Tuning an antibody against a sigma-54 interaction domain protein

One leucine on a helix of the target sat among a phenylalanine, a histidine and a leucine from the antibody, just ahead of a polar loop. That target was a sigma-54 factor interaction domain-containing protein from Enterobacteriaceae, and the binder was an antibody Fv.

Target sequence: MRRGSIPALVNNKLRSLEKRFSTRLKIDDDALARLVSCAWPGNDFELYSVIENLALSSDNGRIRVSDLPEHLFTEQATDDVSATRLSTSLSFAEVEKEAIINAAQVTGGRMQEMSALLGIGRTTLWRKMKQHGIDAGQFKRRV

Starting design: VH: EVQLVESGGGLVQPGGSLRLSCAASGYTLRYQFHNWVRQAPGKGLEWMGWIHPLLSLIIYADSVKGRFTFSLDTSKSTAYLQMNSLRAEDTAVYYCARQKLPYGFRYWGQGTLVTVSS VL: DIQMTQSPSSLSASVGDRVTITCKASQNLYTTLAWYQQKPGKAPKALIYSAKRLLSGVPYRFSGSGSGTDFTLTISSLQPEDFATYYCQQALTQIFTFGQGTKVEIK

Co-folded model of the target and the binder:
């Protein structure tokens, strides 16, 4: 994922969520700048997962820099990893897995909705879920 | 600053009804998972369910489904828990909690005590 | 529904001790588990999300580990302010389940 594409990806995702939920969403310039500066080991999947979570648990539909998940600032990939950070660090594969699990939680495991949320084809999603050992059936909501 | 304040607890007889309020400040209810959690005296935490206005979804735990109802008044920034057909085992401190993704239940009220006894 | 079982139900320890609390789930949670601290007469406070990520302001003596069905909360050097009851919570489904709690008493 190129850093230059992150502003467009964020804005496109926010517009999609506004349409989906019939609401207004806004991101502050300094929050967007922080997202551009972050390492995104889970690529578009991780970014979209973060944006969805912000929309579903924001204070007032406005995303400020203080609303960004704290682990983005403390778990950034660097060359200098301490022993303490090793116990809390996630591999690139684990970050992708977390993003898929988050999409499953939000959608109740519905594959078509997960595909739309993650921005990938259903066949690609199925393959990644098999690779990660994720069972979509676990996320079904009781009505 | 995000704050949640429960009110409406008290003594009620078995079979009675009571409505609890959760007054919220520092945020807009529309964008939130509003959870209710109860704790019987000397016991652990029991999740009761949530309501999310933006998702237009309400989920109840089996233990309260059919007897309890969640609602919101966004103009008053207040979540409501309507409890009907109360039983002695419903005696508990009742909390409202806001789920903040990805952090879980980040914000809690102080709780309000409901005592169900004759 | 997912059942959550904590061990032990209670423990007593001295200041400076390493304390370990375990949580077992009836289903694979992956890493979708949270830990909470509750002091007497107070609302619970979130400590850890996603099995091992500390919330801001939580002392580094707290750590979480595990995945799948077996999870652990560790306090590396117990302090007097850590007297509390600790709860795990599954966050995999949006039908949340708490463990029964572990009461930590300071000798």
């Amino acid at each position: 994922m190129r850093r230059g594409s992150i502003p467009a990806l964020v804005n496109n995702k926010l517009r999609s969520l506004e349409k989906r939920f019939s609401t207004r969403l806004k991101i502050d310039d300094d929050a967007l700048a922080r997202l551009v500066s972050c390492a995104w080991p889970g690529n578009d999947f991780e970014l979209y997962s973060v944006i969805e979570n912000l929309a579903l648990s924001s204070d007032n539909g406005r995303i400020r820099v203080s609303d960004l998940p704290e682990h983005l600032f403390t778990e950034q990939a660097t060359d200098d990893v301490s022993a303490t950070r090793l116990s809390t660090s996630l591999s690139f594969a684990e970050v992708e897995k977390e993003a898929i699990i988050n999409a499953a939680q939000v959608t109740g495991g519905r594959m078509q909705e997960m595909s739309a949320l993650l921005g990938i084809g259903r066949t690609t999603l199925w393959r990644k879920m098999k690779q990660h050992g994720i069972d979509a059936g676990q996320f079904k909501r009781r009505v | 600053e995000v704050q949640l304040v429960e009110s409406g607890g008290g003594l009620v007889q078995p079979g009675g009804s009571l409505r609890l309020s959760c007054a919220a400040s520092g945020y807009t209810l529309r964008y939130q998972f509003h959870n209710w959690v109860r704790q019987a005296p000397g016991k652990g935490l029991e999740w009761m369910g949530w309501i999310h206005p933006l998702l237009s979804l309400i989920i109840y735990a089996d233990s309260v489904k059919g007897r309890f109802t969640f609602s919101l008044d966004t103009s008053k920034s207040t979540a409501y828990l309507q409890m009907n057909s109360l039983r002695a085992e419903d005696t508990a401190v009742y909390y409202c909690a806001r789920q903040k993704l990805p952090y879980g239940f980040r914000y809690w009220g102080q709780g309000t005590l409901v005592t169900v006894s004759s | 529904d997912i059942q959550m079982t904590q061990s032990p139900s209670s423990l007593s320890a001295s200041v400076g001790d390493r304390v370990t609390i375990t949580c077992k789930a009836s289903q694979n949670l992956y890493t979708t588990l949270a830990w909470y601290q509750q002091k007497p007469g107070k609302a619970p406070k979130a400590l850890i999300y996603s099995a091992k990520r500390l919330l801001s302001g939580v002392p580094y003596r707290f750590s979480g580990s595990g995945s799948g069905t077996d999870f652990t909360l560790t306090i590396s050097s117990l302090q007097p302010e850590d007297f509390a009851t600790y709860y795990c919570q599954q966050a995999l489904t949006q039908i949340f389940t708490f463990g029964q709690g572990t009461k930590v008493e300071i000798k």

The structures, and whether each mutation raised, lowered or preserved binding, were computed rather than measured. Numbering runs sequentially along each chain, and heavy-chain and light-chain residues belong to the antibody. Each variant was made from the best design so far, called the parent sequence, and only improvements were carried forward.

The first variant changed Y to Q at heavy-chain position 31. The tyrosine had hydrogen-bonded to target T23, rested against T23, N60 and G61, and paired backbones with S57. The way I read the prediction, this was a non-event for binding. Glutamine kept the bond to T23 and added others to S58 and the G61 backbone, which may have offset the lost ring.

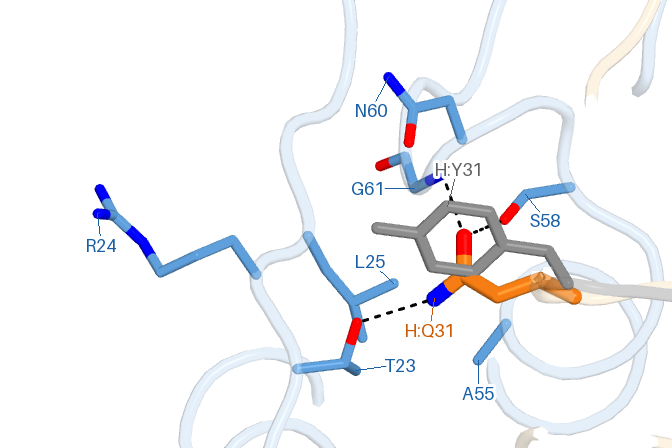
Y to Q at heavy-chain position 31, with the old side chain gray, the new one orange, and target residues including T23, S58 and G61 blue. Dashes in these pictures mark polar contacts in a single prediction; the discussion ignores those that don't recur across predictions.

Next came R to K at heavy-chain position 98, where arginine had formed a salt bridge with target D59 and a hydrogen bond to the S57 backbone. The computed call: far worse. The lysine variant could not be placed reliably. Positive charge alone was apparently insufficient, perhaps because arginine's broad tip also helped shape the antibody's loops.

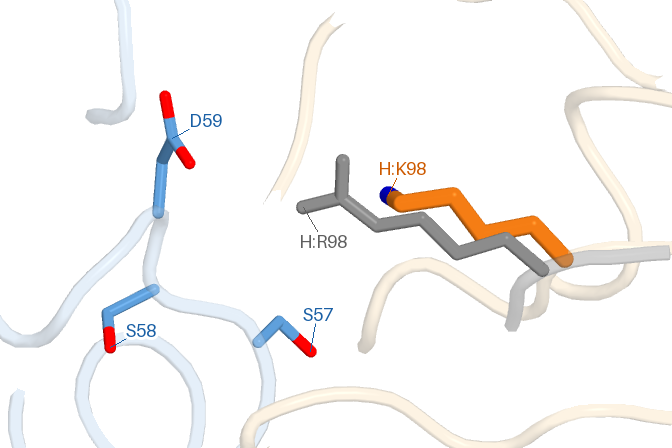
R to K at heavy-chain position 98, beside target S57, S58 and D59.

T to V at heavy-chain position 28 replaced a residue that had paired backbones with target D59 and leaned on N60. When it entered the parent sequence, predicted binding held steady. The similarly shaped valine kept both contacts, suggesting that the hydroxyl was dispensable.

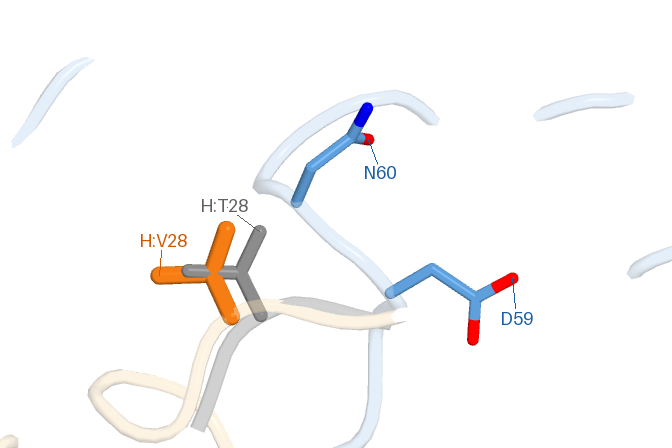
T to V at heavy-chain position 28, with target D59 and N60.

Q to H at heavy-chain position 32 altered a side chain that had hydrogen-bonded to the backbone of target S58. Predicted affinity stood far below that of the parent sequence. No trustworthy arrangement emerged, but a shorter, stiffer histidine may have been unable to reproduce that bond.

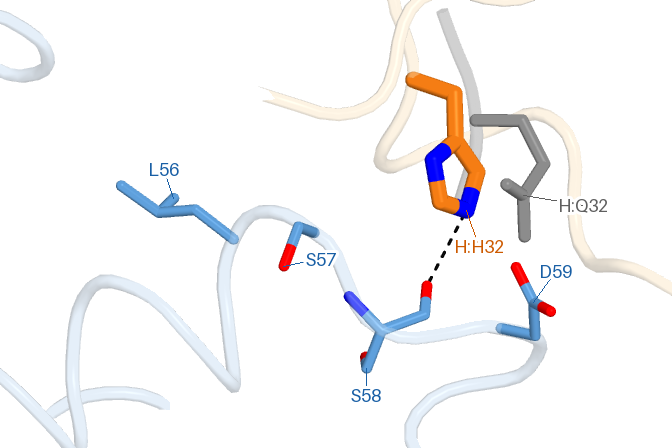
Q to H at heavy-chain position 32, near target L56 through D59.

Another variant put Y to I at heavy-chain position 31, replacing the ring that lay against target T23, N60 and G61. As I read the model, this was a large loss for binding. The geometry was uncertain, though isoleucine branches close to the backbone and cannot offer T23 the hydrogen bond that tyrosine and glutamine both made.

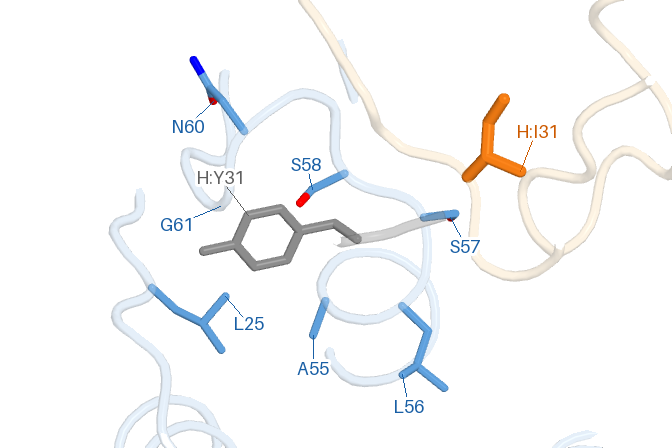
Y to I at heavy-chain position 31, laid onto the parent's pose near target S57, N60 and G61.

K to G at light-chain position 52 removed a lysine that had only grazed target S87 through L90. The predicted call: no difference. Glycine made no lasting contact, and the lysine had probably contributed little.

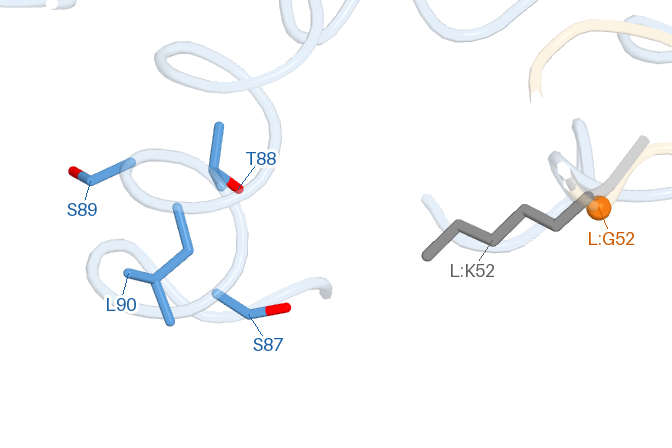
K to G at light-chain position 52, with target S87 through L90.

Nearby, S to G at light-chain position 50 trimmed a residue with no consistent target partner. With this mutation in the parent sequence, modelled binding was unchanged. Glycine found no partner either, so there was presumably little to lose.

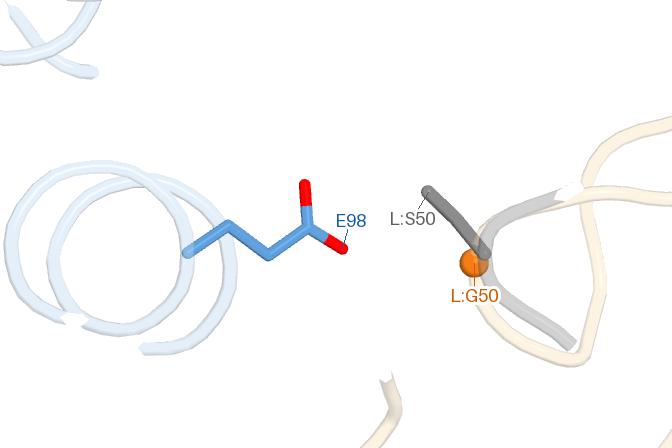
S to G at light-chain position 50, near target E98.

P to F at heavy-chain position 102 changed a proline in the third binding loop that had rested on target P69. Expected affinity fell far below the parent's. The model settled on no convincing complex, possibly because the broad, rigid ring did not fit there.

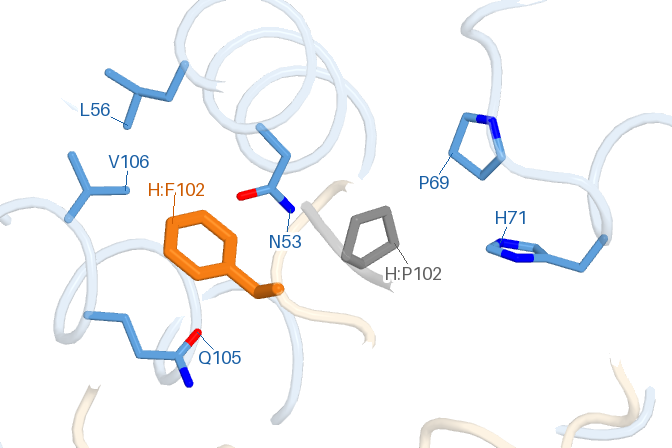
P to F at heavy-chain position 102, among target N53, P69, H71 and Q105.

L to K at heavy-chain position 54 replaced a leucine nestled against target F21 and T23. To my eye, the prediction showed a severe loss for binding. The new contacts could not be established, but burying a charge against phenylalanine would plausibly be costly.

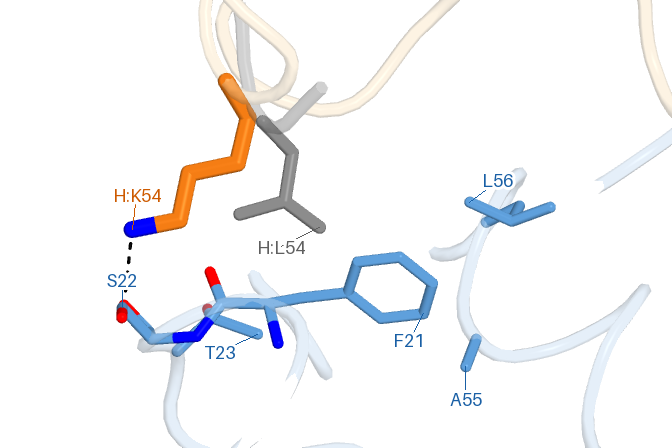
L to K at heavy-chain position 54, beside target F21 and T23.

I to V at heavy-chain position 59 shortened a side chain that had just brushed target R142. The modelled call: about the same. Valine had no regular contact with the target, consistent with a peripheral position.

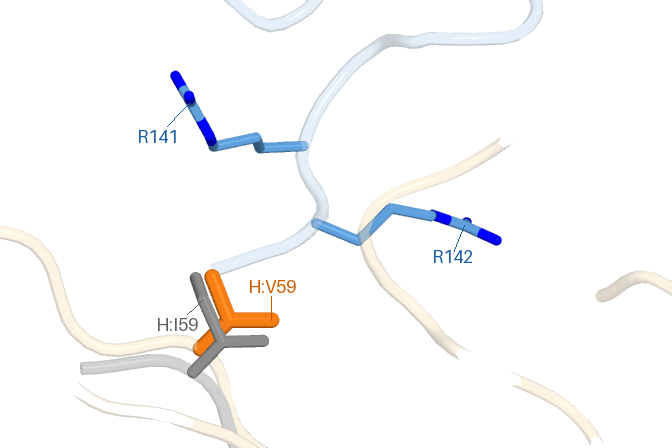
I to V at heavy-chain position 59, near target R141 and R142.

Y to H at heavy-chain position 31 again replaced the tyrosine that bonded to target T23 and lay against N60 and G61. When this mutation was introduced, predicted binding improved, and the variant became the parent sequence. Histidine kept the T23 bond, packed against S58, N60 and G61, and paired backbones with S58 in place of S57. A compact polar ring probably suited this loop by combining packing with hydrogen bonding. Heavy-chain R98 meanwhile lost its bonds to target S57 and D59, so those bonds alone may not explain the earlier lysine result.

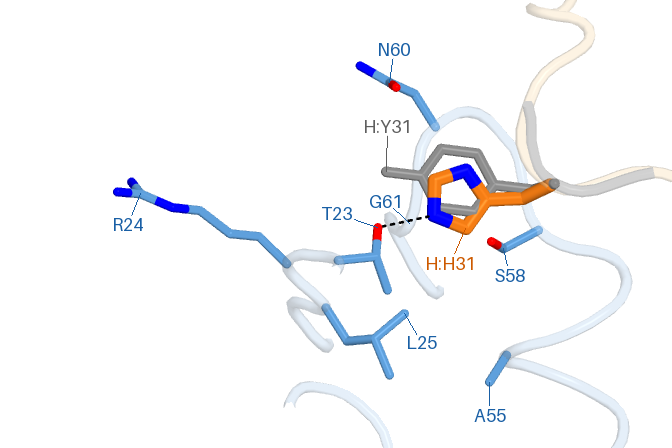
Y to H at heavy-chain position 31, with target T23, S58, N60 and G61.

K to R at light-chain position 52 changed a lysine that had no stable target contact in this parent. Computed affinity stood level with that of the parent sequence. Arginine formed a salt bridge with target E75 and a hydrogen bond to the T88 backbone, but the cost of ordering a flexible side chain and stripping its water may have cancelled the benefit.

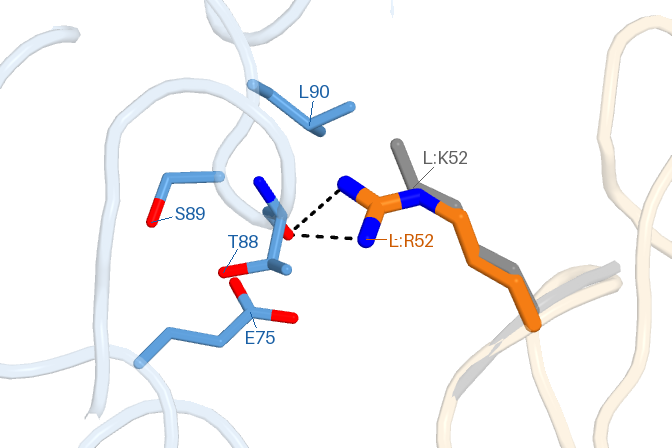
K to R at light-chain position 52, with target E75 and T88.

T to Y at heavy-chain position 28 replaced a threonine that now hydrogen-bonded to target D59 and the N60 backbone while leaning on N60. I saw the predicted result as neutral for binding. Tyrosine retained the packing and the bond from its own backbone to D59, neither of which seemed to need a particular side chain.

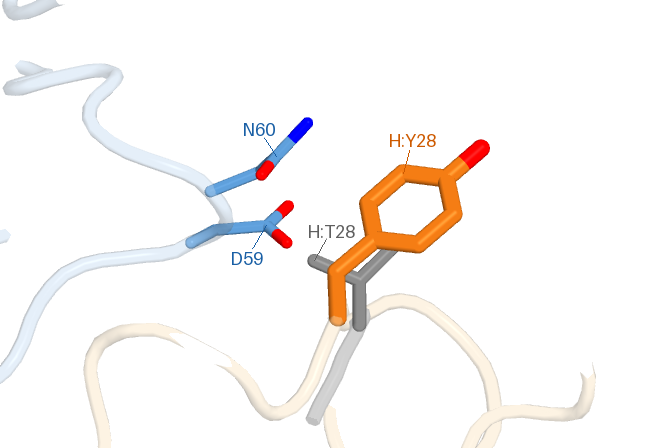
T to Y at heavy-chain position 28, beside target D59 and N60.

Y to N at light-chain position 30 exchanged a tyrosine that had touched target K97, I101 and I134 and hydrogen-bonded to Q138 and the G133 and D135 backbones. The computed call: no real difference. Asparagine kept only the packing against K97 and I101. However, light-chain T31, T32 and S50 picked up contacts with target E94, I101 and E98 respectively, which may have compensated.

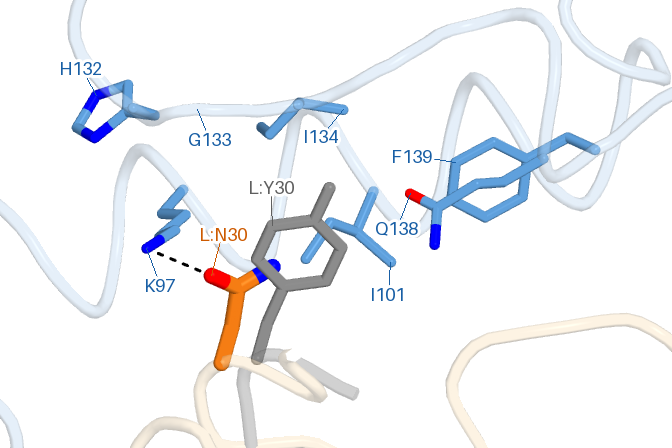
Y to N at light-chain position 30, among target K97, I101, I134 and Q138.

P to I at heavy-chain position 102 revisited the proline lying on target P69. Once it was in the parent sequence, predicted binding improved greatly, and the mutation was carried forward. Isoleucine lay against target E98 and N102, on a different helix, and its backbone hydrogen-bonded to Q105. Heavy-chain L101 also reached Q105, while heavy-chain K100 traded its salt bridge with target D67 for a bond to that residue's backbone. Replacing proline may have let the loop resettle, but phenylalanine had fared badly in the earlier parent, so isoleucine's smaller, branched shape probably mattered too.

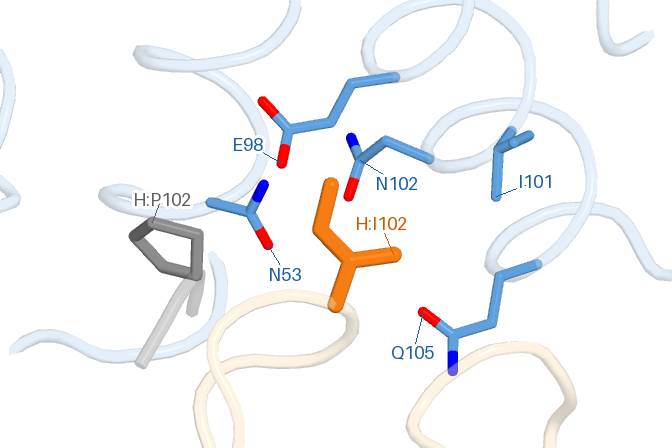
P to I at heavy-chain position 102, with the old binder laid onto the new pose near target E98, N102 and Q105.

T to D at light-chain position 31 changed a threonine in glancing contact with target L90 and E94. Predicted affinity afterward stood below that of the parent sequence. Aspartate only skimmed L90. Such faint contacts explain little, though repulsion from the acidic E94 was a plausible cause.

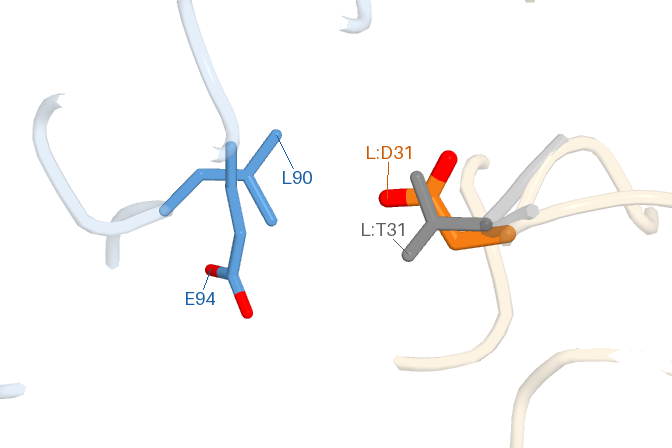
T to D at light-chain position 31, near target L90 and E94.

L to R at heavy-chain position 55 replaced a leucine that had pressed against target F21 and L56. The way I saw it, this was a large predicted loss for binding. No dependable structure resulted, and a long, charged side chain was probably a poor match for that greasy patch.

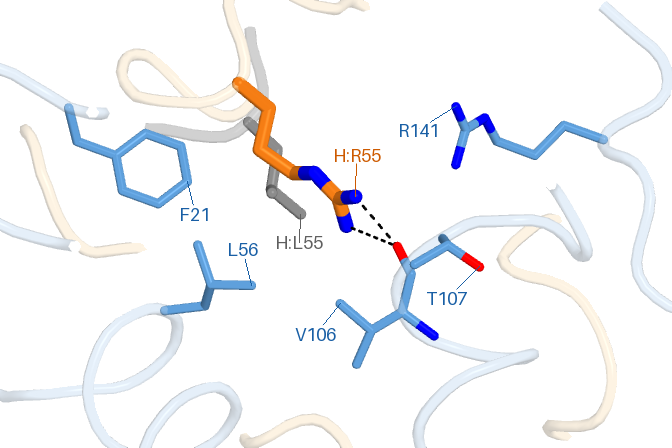
L to R at heavy-chain position 55, with target F21, L56 and R141.

The best design overall carried two heavy-chain mutations, Y to H at position 31 and P to I at position 102. It was predicted to bind far better than the starting design, with a confidently modelled interface.

Final design: VH: EVQLVESGGGLVQPGGSLRLSCAASGYTLRHQFHNWVRQAPGKGLEWMGWIHPLLSLIIYADSVKGRFTFSLDTSKSTAYLQMNSLRAEDTAVYYCARQKLIYGFRYWGQGTLVTVSS VL: DIQMTQSPSSLSASVGDRVTITCKASQNLYTTLAWYQQKPGKAPKALIYSAKRLLSGVPYRFSGSGSGTDFTLTISSLQPEDFATYYCQQALTQIFTFGQGTKVEIK

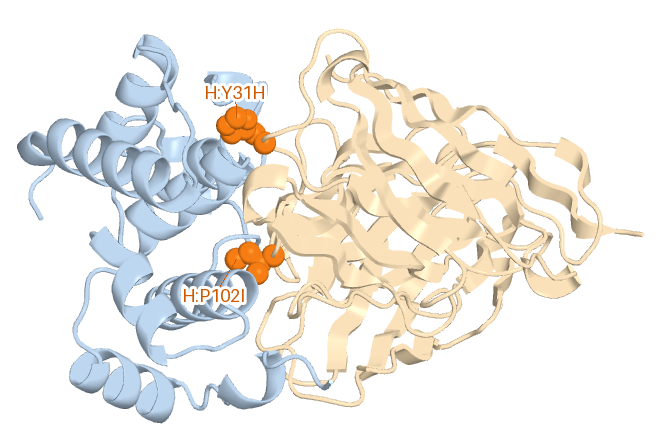
The whole final complex, with the target pale blue, the antibody pale orange and the mutated side chains as orange spheres.

For this target, the predictions favored an interface carried by the heavy-chain loops. They preferred a compact, hydrogen-bonding ring at heavy-chain position 31, facing target T23 and the loop from S57 to G61, and a branched aliphatic side chain at heavy-chain position 102, facing target E98, N102 and Q105. They also favored keeping heavy-chain Q32 and R98, along with the hydrophobic heavy-chain L54 and L55 over the patch around target F21 and L56. Heavy-chain positions 28 and 59 and light-chain positions 30, 50 and 52 tolerated the mutations tried.

The changes to avoid, by the same predictions, were positive charge at heavy-chain position 54 or 55, a branched nonpolar residue at heavy-chain position 31, a bulky aromatic ring at heavy-chain position 102, and negative charge at light-chain position 31.